# Mutating a nanobody against a bacterial SMI1/KNR4 family protein

Target, a bacterial SMI1/KNR4 family protein: MAPNDIATIESALGFFLPKSYVDVVTNYPAELANTEAPDFGLFDDPTLIIDANRTVRTDGYCGEPWPDQYVIIGENGCGDYYVVTKNATQFSVGFADHEAMECNPFASNLDEFVAKLIVEQNGG

Starting nanobody (numbered sequentially, not by an antibody scheme): QVQLVESGGGLVQPGGSLRLSCAASGFTGILDRVAWFRQAPGKEREGVSWLYDDEGELTYVDSVKDRFTISRHNANNTVYLQMNMLKPEDTAIYYCAANWVTDDDEDDIDVGYWGQGTQVTVSS

Modelled complex:
């Protein structure tokens, strides 16, 4: 994703995105680029990011209002989302289960998140 | 402690110009991304203009394109927003936000720092 794509997201959503996230997606991992991960893992398309975040904020998620602090950065293809927290001093990756609204821990940081996705793309 | 301080706001007639400044202090690292956001009365905050690192990439939302110019003065870690052909709809509190790279590139830097804002009022 290019720097201008980050501005498109921030303009549309009014967020100033975390540096660690911006660094990862503007240097999108080569190990993920030729896999399903851009669509079912870590989004690499500003339209997917904007649409997902707007949909949950407008329609709610699983019958509940979407918590304002969570920013969707990807999905698993089953209706669950990977999220970061927009005002946190440390950015871990959470997992919003389509049956629960709580952020469940998924990865301690973006590097661990990417490593987990690479393992999943390779079958485990 | 890092602080961002906006200045240069004020009252101006339609068609007029203002130059906003965003000065960083308490800073020992490198500015990575700097953005200007604005919040008009009764509206959500929106991103307006972006400047990346020393690569010089500049981005603007369409509503201000060709009227606003973001620039950087590296010697002082100061970013400027030159606003020309101001319209009443540009009336807002303008905030700068920045990410930075510190001499410790790990863990406490993902949250953007925000200034307190400077008021711009465009009124006859």
């Amino acid at each position: 994703m290019a720097p201008n794509d980050i501005a498109t997201i921030e303009s549309a959503l009014g967020f100033f995105l975390p540096k660690s996230y911006v660094d990862v997606v503007t240097n999108y991992p080569a190990e993920l680029a030729n896999t399903e991960a851009p669509d079912f893992g870590l989004f690499d398309d500003p339209t997917l990011i904007i649409d997902a975040n707007r949909t949950v904020r407008t329609d709610g998620y699983c019958g509940e209002p979407w918590p304002d602090q969570y920013v969707i950065i990807g999905e698993n293809g089953c209706g669950d989302y990977y999220v970061v927290t927009k005002n946190a001093t440390q950015f871990s990756v959470g997992f919003a289960d389509h049956e629960a609204m709580e952020c469940n821990p998924f990865a301690s940081n973006l590097d661990e998140f990417v490593a987990k996705l690479i393992v999943e793309q390779n079958g485990g | 402690q890092v602080q961002l301080v906006e200045s240069g706001g004020g009252l101006v007639q339609p068609g007029g110009s203002l130059r906003l400044s965003c000065a960083a202090s308490g800073f020992t690292g490198i500015l990575d991304r700097v953005a200007w956001f604005r919040q008009a009365p009764g509206k959500e905050r929106e991103g307006v203009s972006w400047l990346y690192d020393d690569e010089g990439e500049l981005t603007y939302v369409d509503s201000v394109k060709d009227r606003f110019t973001i620039s950087r003065h590296n010697a002082n870690n100061t970013v400027y927003l030159q606003m020309n052909m101001l319209k009443p709809e540009d009336t807002a509190i303008y905030y700068c936000a920045a990410n930075w790279v510190t001499d410790d590139d790990e863990d406490d830097i993902d949250v953007g720092y925000w200034g307190q804002g400077t008021q711009v009022t465009v009124s006859s």

All structures and binding outcomes here were predicted by computation, not measured in the laboratory.

## Step 1: R33A + G112R

In the binder's CDR1, R33 formed a salt bridge with target E10, hydrogen-bonded to the backbone of target L17 and packed against target F16 and V22. G112, in CDR3, only grazed F16. The R33A + G112R variant was predicted to bind much more weakly than the starting design, which remained the running best.

It could not be placed reliably on the target. Alanine has neither the charge nor the reach of arginine, a likely cost, though G112R may have contributed.

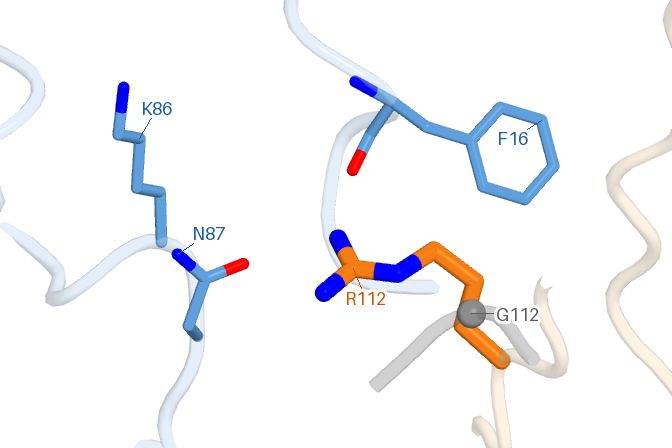
G112R overlaid on the earlier pose near target F16, K86 and N87, with the old side chain gray, the new one orange and target residues blue. Here and below, any dashes link polar atoms that lie close in one sampled model; the description keeps to bonds found in a majority of the models.

## Step 2: R33G + W100Y

Binder R33, the partner of target E10, became glycine, while CDR3 residue W100, which brushed target K19, became tyrosine. In this variant, the binder's predicted hold on the target was far weaker.

No trustworthy complex emerged. Since W100Y exchanged aromatic rings at a marginal contact, losing the arginine side chain seemed the likelier cause.

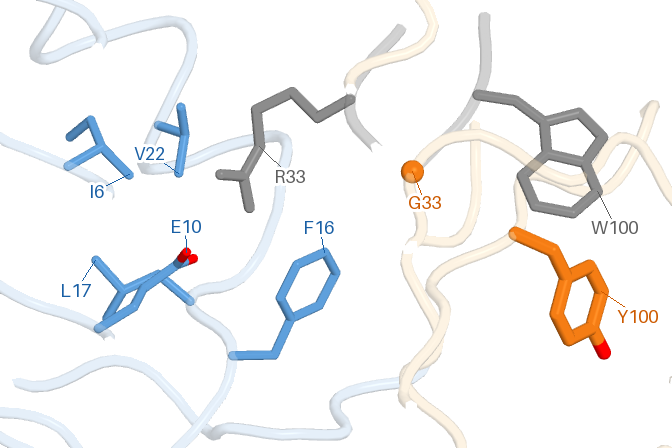
R33G + W100Y with target I6, E10, F16, L17 and V22.

## Step 3: R33S + Y52A

Alongside binder R33, this step changed Y52 in CDR2, which lay against target P3 and hydrogen-bonded to its backbone. R33S + Y52A was predicted to strongly disfavor complex formation.

The binding orientation was uncertain. Serine can form hydrogen bonds but is probably too short to replace arginine at target E10 and L17, and alanine removed the ring that met P3.

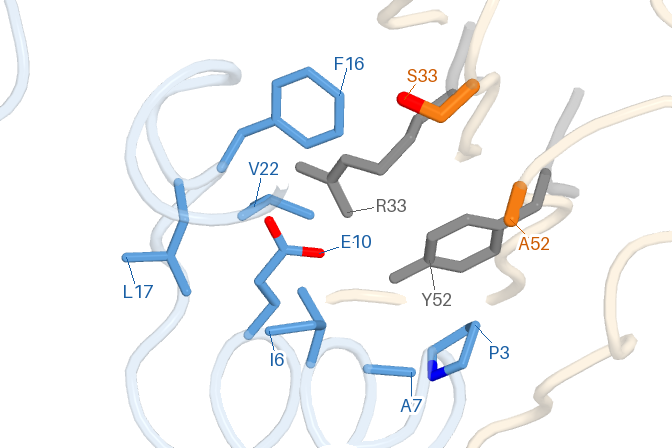
R33S + Y52A overlaid on the earlier pose, with target P3, E10, F16 and neighbors.

## Step 4: R33F + A35K

Binder R33 and A35, both in CDR1, packed against target F16. Compared with the running best, R33F + A35K produced much looser predicted binding.

No dependable arrangement was found. Phenylalanine offers a greasy surface but cannot form a salt bridge, while lysine may have forced bulk and charge into a snug spot beside the F16 ring.

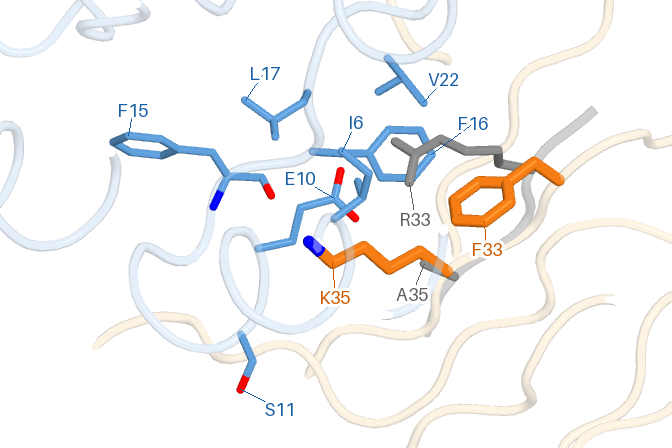
R33F + A35K overlaid on the earlier pose, with target E10, F15, F16 and neighbors.

## Step 5: R33F + N99Q

The same mutation of binder R33 was paired with lengthening N99, a CDR3 residue resting against target F16 and K19. This variant's binding was computed to be weaker than that of the running best.

The drop was smaller than in step 4, perhaps because A35 was spared, but the complex remained poorly defined. An aromatic ring apparently could not stand in for arginine, at least in these pairings.

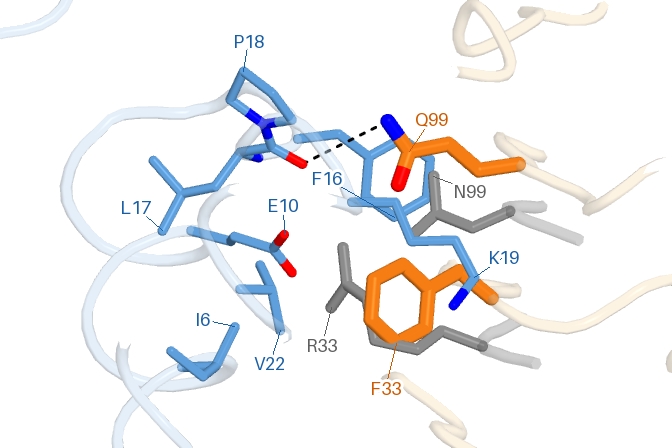
R33F + N99Q with target E10, F16, K19 and neighbors.

## Step 6: R33G + G112N

Binder R33 lost the side chain that reached target E10 and L17, and G112, at the edge of target F16, gained an amide. The binder's predicted hold on the target was weaker.

Its position was again unresolved. Any benefit from asparagine seemingly failed to offset the missing arginine, and no contacts explained why the decline was milder than in step 2.

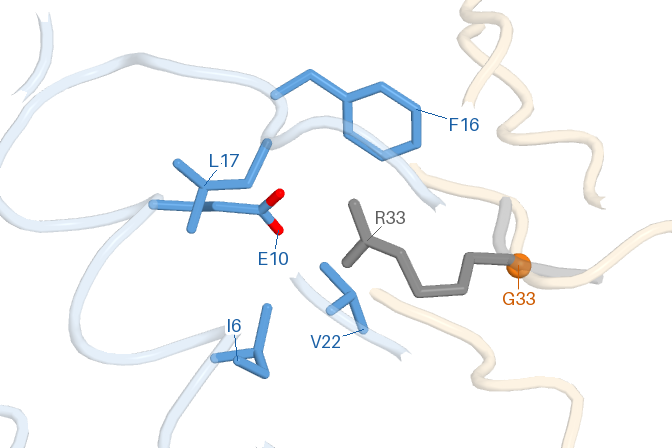
R33G overlaid on the earlier pose, with target I6, E10, F16, L17 and V22.

## Step 7: D32P + Y52N

In CDR1, binder D32 packed against target K19 and formed a salt bridge with it, while binder Y52 contacted target P3. D32P + Y52N was expected to disfavor complex formation heavily.

There was no credible docked structure, although R33 was intact. Proline removed the charge facing K19 and may have distorted the loop carrying R33. The loss of the tyrosine ring could also have mattered.

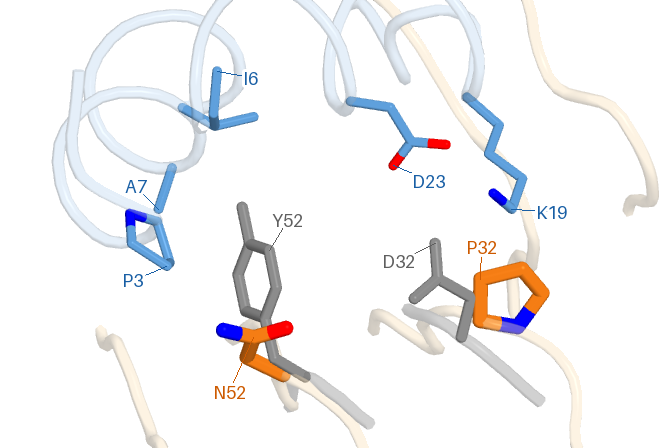
D32P + Y52N overlaid on the earlier pose, with target P3, I6, A7, K19 and D23.

## Step 8: A97G + A98L

At the base of CDR3, binder A97 packed against target F16 and A98 lightly touched it. Relative to the running best, A97G + A98L gave looser predicted binding.

The new contacts could not be established. Glycine removed a methyl group from beside the target's ring, and leucine may have crowded the base of the loop.

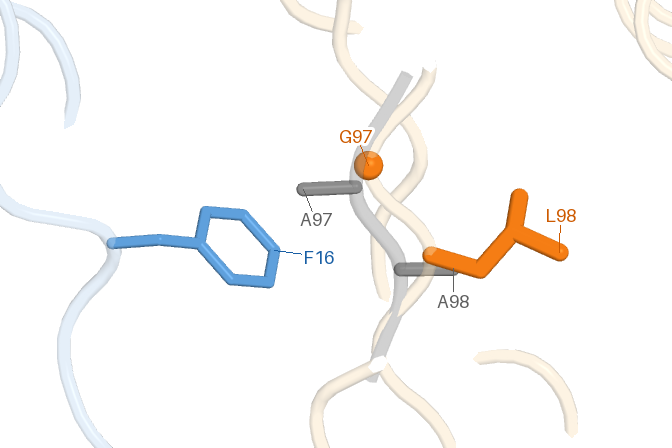
A97G + A98L overlaid on the earlier pose, with target F16.

## Step 9: R33A + Y52S

Small residues replaced binder R33, which met target E10, F16, L17 and V22, and binder Y52, which met target P3. Binding of this variant was predicted to be far weaker than that of the running best.

As in step 3, no convincing complex formed. Serine retained a hydroxyl at position 52, but presumably without the reach of tyrosine, and nothing replaced the arginine's charge.

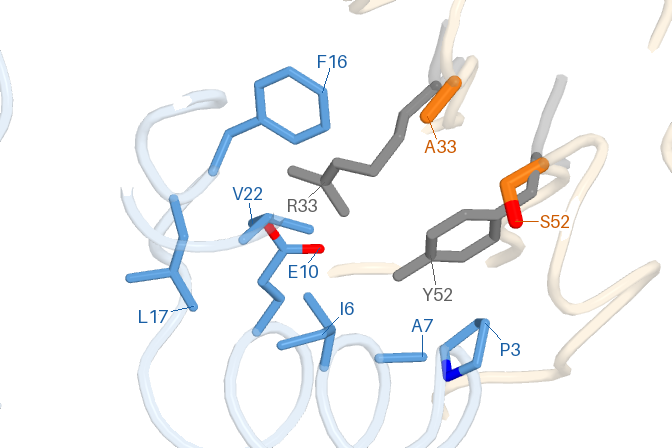
R33A + Y52S overlaid on the earlier pose, with target P3, E10, F16 and neighbors.

## Step 10: R33S + A98P

This step shortened binder R33, the link to target E10, and put proline at A98, on the fringe of target F16. The modelled hold on the target was much weaker.

The binder had no well-defined placement. Beyond the loss of arginine, proline removes a backbone hydrogen-bond donor and may have disturbed the strand leading into CDR3.

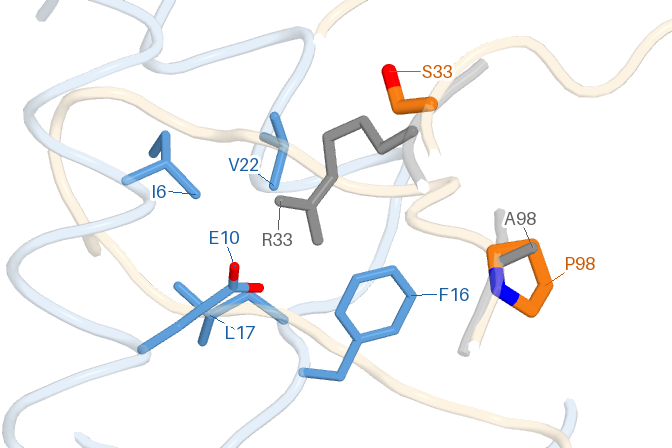
R33S + A98P overlaid on the earlier pose, with target I6, E10, F16, L17 and V22.

## Step 11: D110Y + G112W

In CDR3, binder D110 made a backbone-to-backbone hydrogen bond with target K19, hydrogen-bonded to the backbone and side chain of target S20, and packed against S20 and target F91. Binder G112 skimmed target F16. D110Y + G112W was predicted to disfavor complex formation sharply.

The structure was too uncertain to interpret. Large aromatic rings at both positions may have prevented this part of CDR3 from lying against the target.

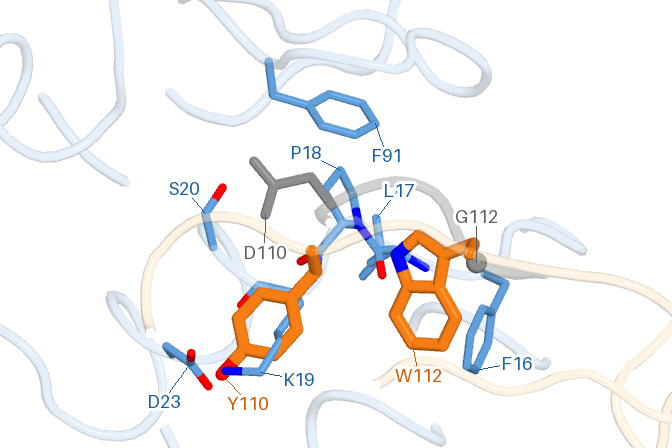
D110Y + G112W overlaid on the earlier pose, with target F16, K19, S20, F91 and neighbors.

## Step 12: N99I + D110S

Binder N99 lay against target F16 and K19, and binder D110 engaged target K19, S20 and F91. Compared with the running best, N99I + D110S produced tighter predicted binding, and both mutations were carried forward.

I99 packed against F16 but no longer against K19. S110 packed against K19 and hydrogen-bonded to its backbone, giving up S20 and F91. Elsewhere, the backbone of binder framework residue G47 gained hydrogen bonds to target S11, and that of binder G112 gained one to target N87. Binder R33 lost touch with target V22, and binder Y52 with target P3.

Isoleucine plausibly suited the hydrophobic F16 ring better than an amide did, and the smaller serine may have let the binder settle differently. Neither mutation was tested alone, so the credit belonged to the pair.

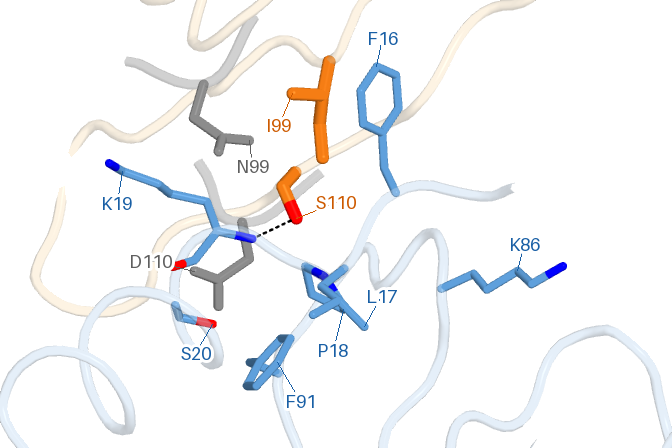
N99I + D110S with target F16, K19, S20, K86 and neighbors.

## Step 13: R33G + S110D

In the new running best, binder R33 still engaged target E10, F16 and L17, while S110, here returned to aspartate, contacted target K19. This variant's predicted binding was far weaker than that of the running best.

No reliable contacts could be assigned. I99 apparently could not compensate for losing arginine, and the accompanying R33G prevented a fair comparison of serine with aspartate.

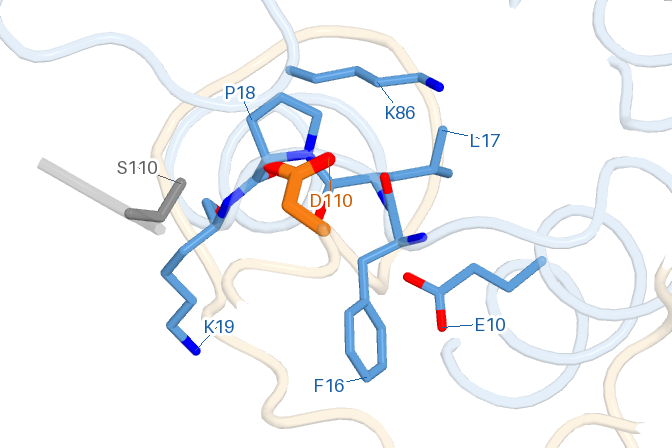
S110D overlaid on the earlier pose, with target F16, K19, K86 and neighbors.

## Step 14: R33E + A97S

This step reversed the charge of binder R33, opposite target E10, and added a hydroxyl to binder A97, against target F16. The binder's computed hold on the target was much weaker.

The complex was left unresolved. Glutamate would be expected to repel E10, and serine may have made the surface around F16 too polar.

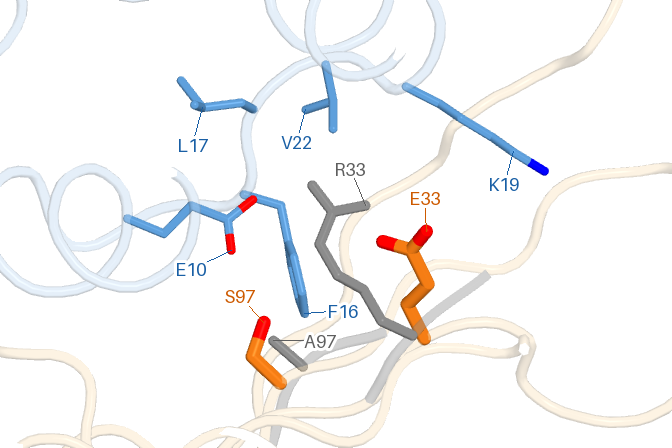
R33E + A97S with target E10, F16, L17, K19 and V22.

## Step 15: I109S + S110N

In CDR3, binder I109 packed against target T89, and S110 touched target K19 and hydrogen-bonded to its backbone. I109S + S110N was predicted to strongly disfavor complex formation.

Despite retaining R33, the variant had no dependable orientation. Serine probably sacrificed the packing on T89, and asparagine may have fitted less well beside K19.

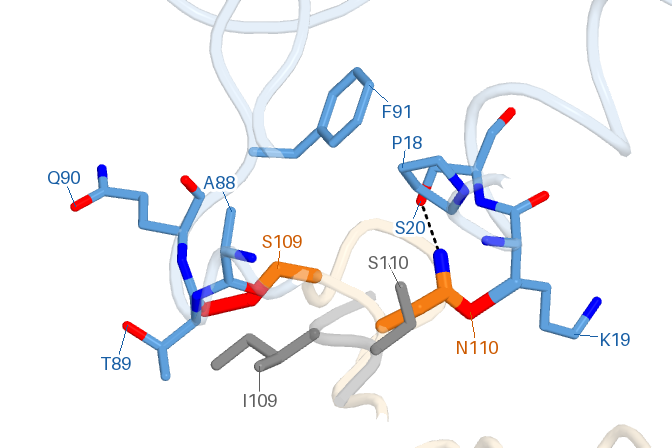
I109S + S110N with target K19, S20, T89 and neighbors.

## Step 16: R33A + I109D

Binder R33, paired with target E10, and binder I109, resting on target T89, were replaced together. Against the running best, R33A + I109D gave far looser predicted binding.

Its placement was uncertain. The mutations removed the salt-bridging arginine and substituted a charge for a hydrophobic contact, and either could have been costly.

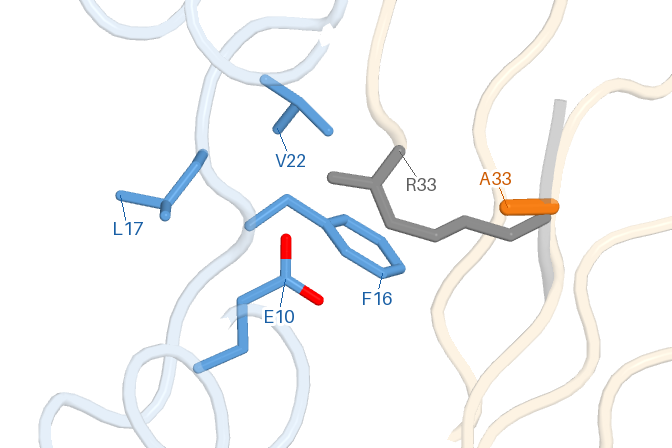
R33A overlaid on the earlier pose, with target E10, F16, L17 and V22.

## Step 17: D108N + G112E

In CDR3, binder D108 grazed target S20 and F91, and the backbone of binder G112 hydrogen-bonded to target N87. The D108N + G112E variant was predicted to bind more strongly than the running best, and both mutations were kept.

N108 only brushed S20. E112 preserved the bond to N87, added a hydrogen bond to the backbone of target F16 and formed a salt bridge with target K86. These contacts made glutamate the likelier contributor, although it was not tested alone. The nearby lysine might also have repelled the arginine of step 1, but that variant, like those with asparagine or tryptophan here, carried another potentially damaging mutation.

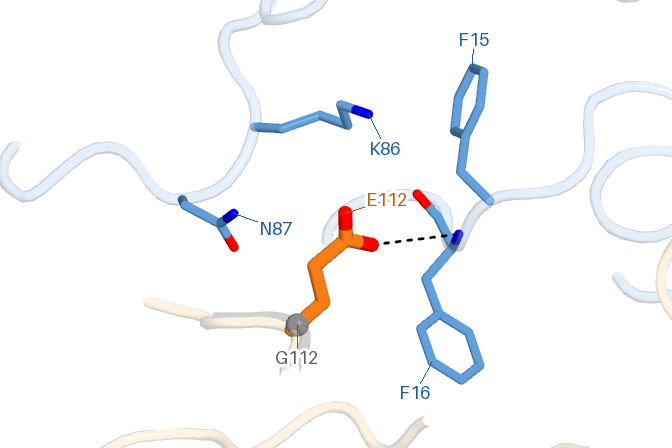
G112E with target F15, F16, K86 and N87.

## The resulting design

The best design carried N99I + D108N + D110S + G112E. Its predicted binding was far stronger than that of the starting nanobody, though the modelled interface was only moderately certain.

Final sequence: QVQLVESGGGLVQPGGSLRLSCAASGFTGILDRVAWFRQAPGKEREGVSWLYDDEGELTYVDSVKDRFTISRHNANNTVYLQMNMLKPEDTAIYYCAAIWVTDDDEDNISVEYWGQGTQVTVSS

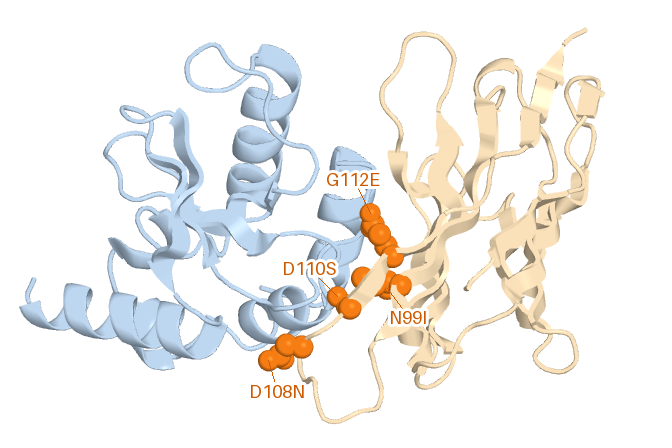
The whole final complex, with the target pale blue, the binder pale orange and side chains that differ from the start as orange spheres.

## What the predictions favored

The predictions favored a largely nonpolar cradle for the loop residue F16 of the target, built from binder A35, F37, A97 and I99, with the small alanines retained. The framework extended this surface: binder F37 and W114 met target F15, while binder W50 and the G47 backbone engaged the target helix around S11.

Around that center, they favored complementary charges: binder R33 for target E10, binder D32 for target K19, and binder E112 for target K86. Every variant lacking R33 had weaker predicted binding, whether it carried alanine, glycine, serine, phenylalanine or glutamate. Each had a second mutation, but the consistency pointed to a long, positive side chain that can also reach the target's L17 backbone. In CDR3, the preferred combination placed a small serine at 110 beside target K19 and a hydrophobic isoleucine at 109 on target T89. The contact between binder Y52 and target P3 appeared dispensable.

With the caution that all mutations came in pairs, the predictions argued against replacing R33, introducing proline at 32 or 98, putting charged or polar residues at 35, 97 or 109, and loading 110 and 112 with large aromatic rings.